Biochemist: Which residue stands out at this site?

Structural biologist: A helical tyrosine of the target, an EthD domain-containing protein from Pseudomonadota. Both chains of the antibody Fv touch it.

Biochemist: The target sequence is: MIKVVTLLFKKPGLSKDEFRDYYENHHCQLGEKYLAPHALRYVRRYPILAGDGADDPEFDVMMEVWFENYHAMESAMGEMTTETAQAELSEDEEKLFDRDRTQSFIVDECESDLDVAEAQRDQEEL

The starting Fv is: VH: QVQLVESGGGVVRPGRSLRLSCAASGFTLSDYNMNWVRQAPGKGLEWVAYIYIDPNKKYYRDSVKGRFTISRDDSKNTLYLQMNSLRTEDTAVYYCARDLDFDYDNRDSEEGKPVWGLGTTVTVSS VL: DIVMTQSPLSLSVTPGEPASISCRSSQSVESYLKLNFLDWYLQKPGHSPQLLIYLASIRLSGVPDRFSGSGSGTEYTLKISRVEAEDVGVYYCMQVLKFPYTFGQGTKLEIK

Predicted complex (target, then binder):
Amino acid sequence: MIKVVTLLFKKPGLSKDEFRDYYENHHCQLGEKYLAPHALRYVRRYPILAGDGADDPEFDVMMEVWFENYHAMESAMGEMTTETAQAELSEDEEKLFDRDRTQSFIVDECESDLDVAEAQRDQEEL
Amino acid sequence: QVQLVESGGGVVRPGRSLRLSCAASGFTLSDYNMNWVRQAPGKGLEWVAYIYIDPNKKYYRDSVKGRFTISRDDSKNTLYLQMNSLRTEDTAVYYCARDLDFDYDNRDSEEGKPVWGLGTTVTVSS
Amino acid sequence: DIVMTQSPLSLSVTPGEPASISCRSSQSVESYLKLNFLDWYLQKPGHSPQLLIYLASIRLSGVPDRFSGSGSGTEYTLKISRVEAEDVGVYYCMQVLKFPYTFGQGTKLEIK
Repeated sequence: MIKVVTLLFKKPGLSKDEFRDYYENHHCQLGEKYLAPHALRYVRRYPILAGDGADDPEFDVMMEVWFENYHAMESAMGEMTTETAQAELSEDEEKLFDRDRTQSFIVDECESDLDVAEAQRDQEEL
Repeated sequence: QVQLVESGGGVVRPGRSLRLSCAASGFTLSDYNMNWVRQAPGKGLEWVAYIYIDPNKKYYRDSVKGRFTISRDDSKNTLYLQMNSLRTEDTAVYYCARDLDFDYDNRDSEEGKPVWGLGTTVTVSS
Repeated sequence: DIVMTQSPLSLSVTPGEPASISCRSSQSVESYLKLNFLDWYLQKPGHSPQLLIYLASIRLSGVPDRFSGSGSGTEYTLKISRVEAEDVGVYYCMQVLKFPYTFGQGTKLEIK
């Protein structure tokens, strides 16, 4: 499984509510249209800041897309290069995102097996 | 242990046909997207054709469309390039290549890495 | 077609010194997910091409860490921090975003 994480920033002048409303009610449908044949999961994660800090968040939304393998990701990206797909996607992206700040990466995920960890703890003496 | 071996090259006159074969060993060819890439004497690399895991999805460079056909025989674990109406410009070493493909679990393994054959030489001359 | 233009077309480098190769594309090779579908290959004399870097900046496992890739959009760079004798050959960038896939012209690296 390949997991792509993208950190997205709202366009200056949008409120957080305007950004989220447009993304969830309009833009994600374009993403769904082009990603659905290839992706196993398509998720948007909006930070909820804890505390009363004055600092802006490092990003406005973290997008995750999961693919079975590298080939599936490559196929999805290639199919989105059509003139029609680019026209639709670029128009919406210009409304929503500060594209210069966008960061994307493939993650190297390390997952603990909590069932094994719990079993090992249960074997320990008090 | 993972290997691609091209064969079927030779010297032919313009307008003739050749069929190149690429025998895969140590892996299942139908689990990967595959390329043909060529290199004319003293020149750079030139991508020729691509076949997806779905064998009905095929792509070609414009100069070979209608003349060349990429295909594979899963029962023989072999990739083919049928080259019809050959031209002097088709003179090259032809490589078959297994694309990079990995998931999270095999990213650093040999199964995820690209594989290239040693090439077979096609000479088209009058 | 996306034209890939490499510079320089040849380099002569003293062993232990750095080298830098640039690759420019006629169109962006950045995907919808903002990954750059740009590969770097080395073809050693008498050998088949070998992949060094994929997605512009990720080293294939087993490639020495003296190789690094960077760039985005239409401009990409391969750097070798300390050139060794085994690095001799022709370096190619390749875009793998949009068919037809296309290579740069190649950059021949030689030792002084």

Structural biologist: All structures and binding changes here are computational predictions, not observations. Numbering is sequential along each chain. I call antibody residues heavy or light; the others are the target's. Each candidate is compared with its parent, the best design so far.

Biochemist: Is a candidate with heavy I53→Q and light L35→N a tighter or looser binder?

Structural biologist: Far looser, by prediction, so the parent stays. Heavy I53 only grazes H71, while light L35 rests against V4, M73 and S104. A polar amide may suit that largely hydrophobic patch poorly, but the candidate cannot be placed reliably, and neither change is isolated.

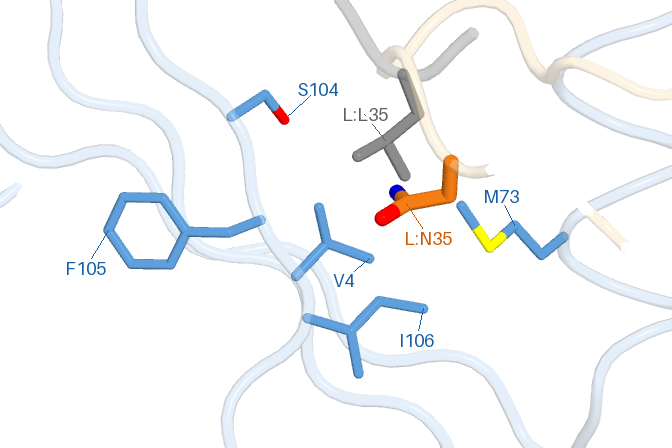
Light L35→N, old side chain gray and new orange, with target V4, M73 and S104 in blue. Dashes in these pictures mark polar contacts in a single prediction; the description keeps to bonds found in a majority of the models.

Biochemist: Does heavy D101→N give the target a stronger partner?

Structural biologist: Yes, a stronger predicted partner, and it becomes the parent. Both side chains touch N69 and hydrogen-bond to H71 and the Y70 and H71 backbone. Light L33 gains a backbone hydrogen bond to T6. Shedding negative charge near an acidic stretch may be what helps.

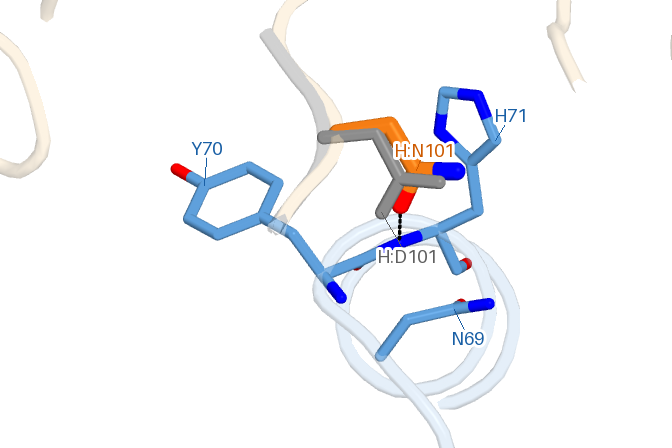
Heavy D101→N beside target N69, Y70 and H71.

Biochemist: What happens with heavy F102→L, light L33→F and light F37→K?

Structural biologist: Predicted binding deteriorates sharply, so none is kept. The pose shifts, and heavy 102 loses I2 and its backbone bond with Y70. Light 33 loses F67 and T6, while light 37 gives up M73 and forms a salt bridge with E74. Disrupted hydrophobic packing plausibly outweighs that bridge.

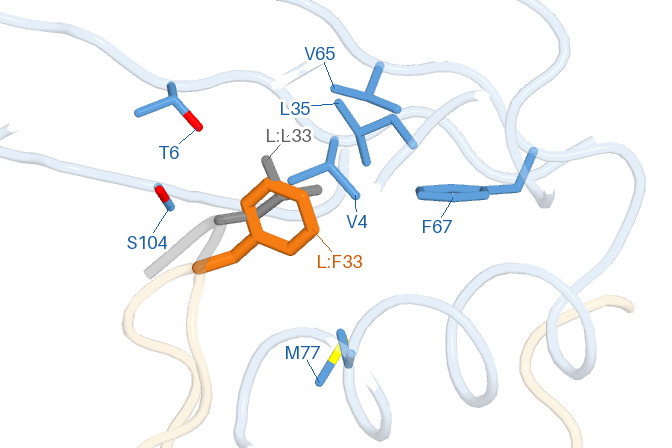
Light L33→F among target V4, V65, F67 and M77.

Biochemist: Would light K34→G, L60→A and Y101→W bind less well than the parent?

Structural biologist: No, this candidate is expected to bind better, and all three carry forward. Glycine removes a positive charge near R99, though it sacrifices a salt bridge with E93. Tryptophan lies against E74, which tyrosine only brushes. Light 60 makes no lasting contact either way. Less repulsion and fuller packing could both contribute.

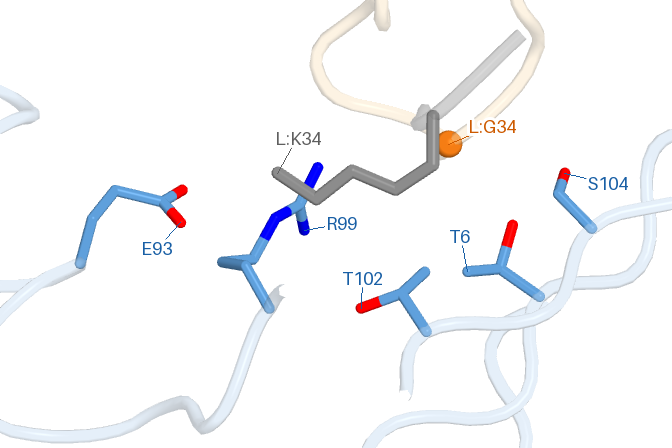
Light K34→G near target E93, R99 and T102.

Biochemist: Do heavy Y50→H, light Y32→K and light K98→S impair binding?

Structural biologist: Yes, modelled binding is impaired, and the parent stands. Heavy 50 loses its hydrogen bond to E74. Light 32 leaves H27 and M77, bonding instead to Q86 and forming a salt bridge with E93. Light 98 still touches T81. Apparently the new polar contacts do not repay the losses.

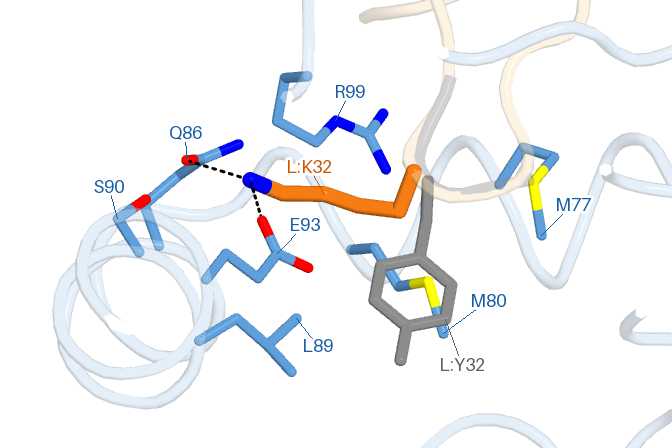
Light Y32→K with target M77, M80, Q86 and E93.

Biochemist: Is light W101→R tighter or looser?

Structural biologist: Neither; predicted affinity roughly matches the parent's, so tryptophan stays. Arginine replaces packing against E74 with a salt bridge, while backbone hydrogen bonds to H71 and R99 disappear elsewhere. Those effects may cancel.

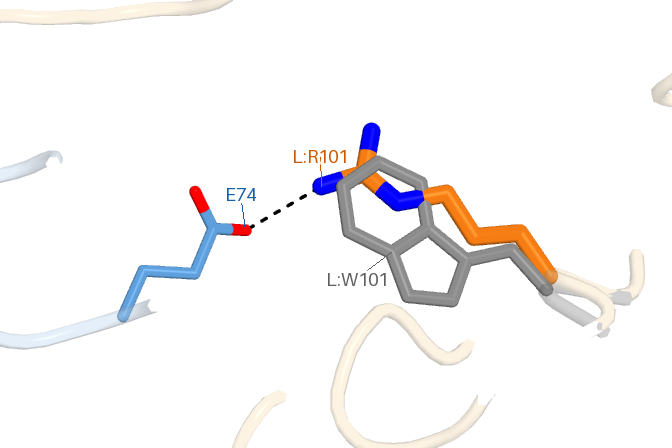
Light W101→R beside target E74.

Biochemist: Does light L55→Y make a stronger partner?

Structural biologist: No, a much weaker one in the model, so leucine stays. Tyrosine keeps Y70 and I106 and adds M73, but light F37 loses M73, light L35 loses F105, and heavy L100 loses its bond to H71. The larger ring probably crowds its neighbours.

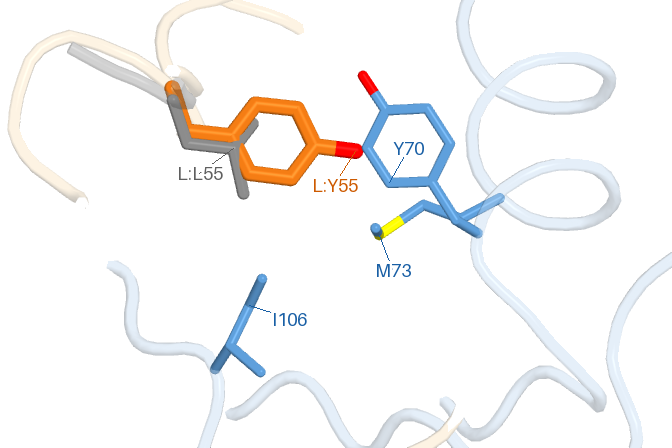
Light L55→Y against target Y70, M73 and I106.

Biochemist: What happens when the binder carries heavy D99→H and light E30→Q?

Structural biologist: Binding is predicted to improve, making this the parent. The aspartate sits near the similarly charged E74, whereas histidine hydrogen-bonds to it. Light 30 gives up a salt bridge with R99. Relieving the repulsion seems the likelier benefit, although the changes come together.

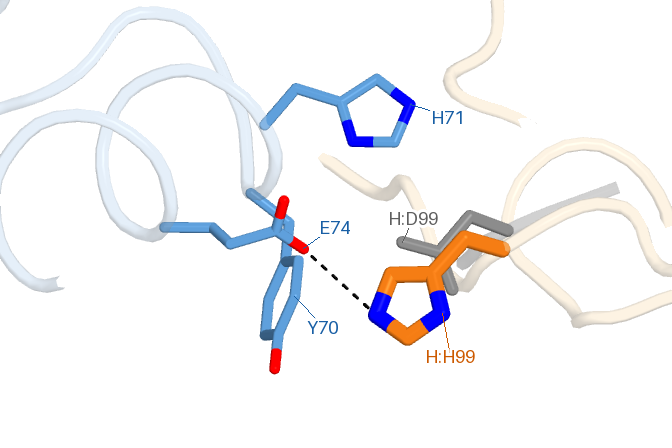
Heavy D99→H near target Y70, H71 and E74.

Biochemist: Would a candidate with heavy N101→S and light S31→Y bind less well?

Structural biologist: Yes, far less well by computation, and it is dropped. Heavy 101 loses N69 and its bond to the H71 backbone. Light 31 moves from M77 to M80, and neighbouring light Y32 loses M77 and R99. Serine may be too short, tyrosine too bulky, or both.

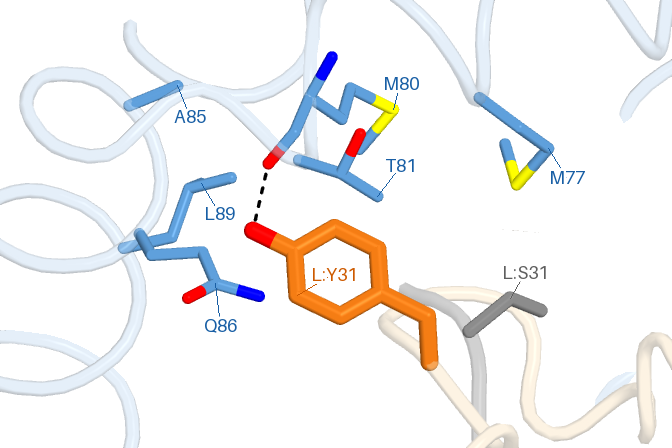
Light S31→Y with target M77, M80 and T81.

Biochemist: Does heavy Y52→G impair binding?

Structural biologist: No, predicted binding is essentially intact, though the parent is retained. Contact with S75 vanishes and heavy Y50 lets go of E74, but new contacts with Y70 and H71 elsewhere may compensate.

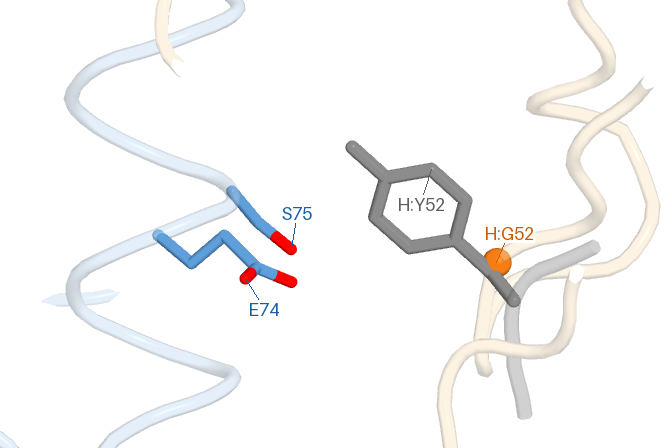
Heavy Y52→G beside target E74 and S75.

Biochemist: And heavy Y104→F, tighter or looser?

Structural biologist: Neither; computed affinity is about level, and tyrosine remains. Phenylalanine keeps the backbone bond with M1 but exchanges the D108 contact, hydrogen bond included, for packing against I106. The hydroxyl therefore looks dispensable.

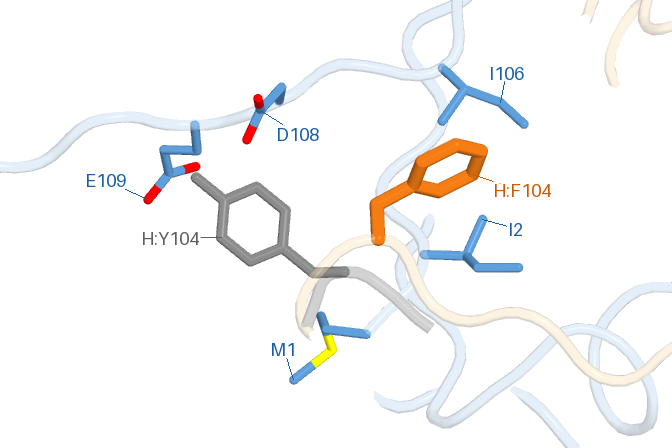
Heavy Y104→F with target M1, I106 and D108.

Biochemist: Do heavy N101→F and light Y32→N give the target a stronger partner?

Structural biologist: No, a weaker one is predicted, so neither is adopted. Phenylalanine still touches N69 and H71 but cannot make asparagine's hydrogen bond. Light 32 trades H27 and M77 for bonds to Q86 and E93, and heavy Y104 loses D108. Either change could be responsible.

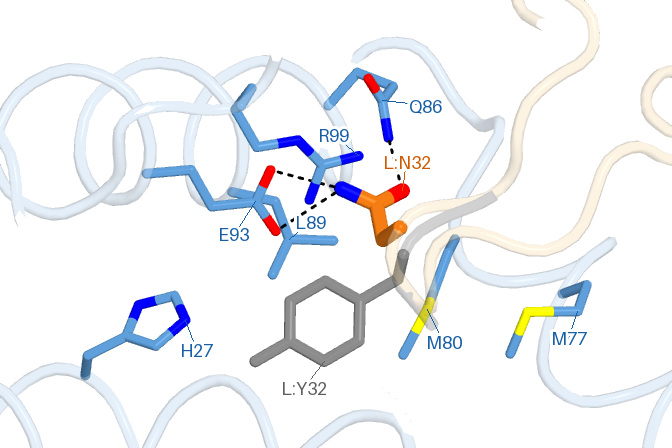
Light Y32→N among target H27, M77, Q86 and E93.

Biochemist: What happens with heavy F102→W?

Structural biologist: Modelled binding stays about level, and the parent is unchanged. Tryptophan preserves the I2 and Y70 contacts, including the backbone bond, and also reaches I106. There seems to be room for a larger ring but little reward.

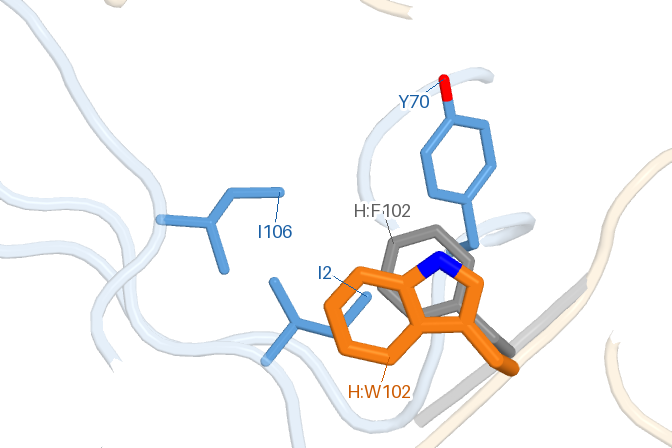
Heavy F102→W against target I2, Y70 and I106.

Biochemist: Would heavy D103→L, heavy Y104→R and light L35→K bind less well?

Structural biologist: Yes, much less well, the prediction says, and they are discarded. In the parent, heavy D103 touches M1 and N69, heavy Y104 bonds to M1 and D108, and light L35 nestles among V4, M73, F105 and I106. Burying lysine there is probably costly, but with no dependable pose for the candidate, contacts cannot settle the cause.

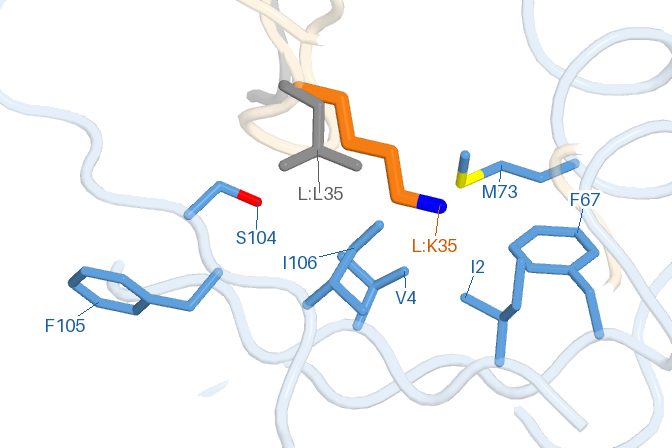
Light L35→K, laid onto the parent's pose, with target V4, M73, F105 and I106.

Biochemist: Which design comes out best overall?

Structural biologist: The one carrying heavy D99→H and D101→N with light E30→Q, K34→G, L60→A and Y101→W. It is predicted to bind far better than the start, with a confidently modelled interface.

Its sequence is: VH: QVQLVESGGGVVRPGRSLRLSCAASGFTLSDYNMNWVRQAPGKGLEWVAYIYIDPNKKYYRDSVKGRFTISRDDSKNTLYLQMNSLRTEDTAVYYCARHLNFDYDNRDSEEGKPVWGLGTTVTVSS VL: DIVMTQSPLSLSVTPGEPASISCRSSQSVQSYLGLNFLDWYLQKPGHSPQLLIYLASIRASGVPDRFSGSGSGTEYTLKISRVEAEDVGVYYCMQVLKFPWTFGQGTKLEIK

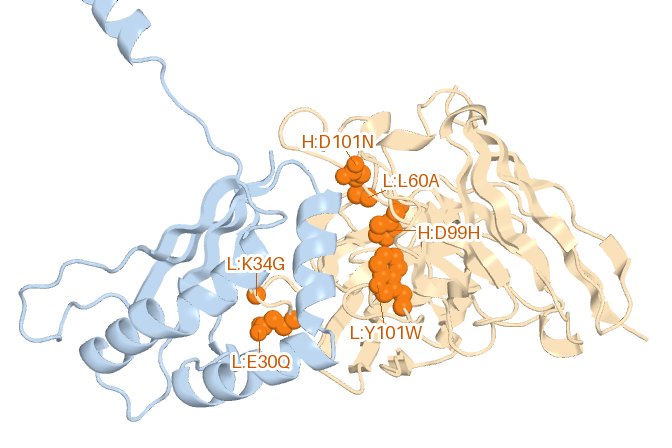
The final complex, target pale blue and binder pale orange, with side chains that differ from the start as orange spheres.

Biochemist: So what does this target want from a binder?

Structural biologist: The predictions favor leucines at light 33, 35 and 55, covering the hydrophobic surface around V4, M73 and I106. They favor aromatic rings at light 32 by H27, light 37 by M73 and M77, and heavy 102 by I2 and Y70, where phenylalanine and tryptophan both serve. Most of this is inferred from combined changes; among these positions, only light 55 and heavy 102 are varied alone.

Along N69 to E74, they favor uncharged hydrogen-bonding partners over aspartate: asparagine at heavy 101 and probably histidine at heavy 99. Small residues appear to suit light 31 and 34, while heavy 52, heavy 104 and light 101 allow some latitude. They disfavor tyrosine's bulk at light 55 and, less certainly, polar or charged side chains at light 35, or trading aromatic packing at light 32 or 37 for a salt bridge.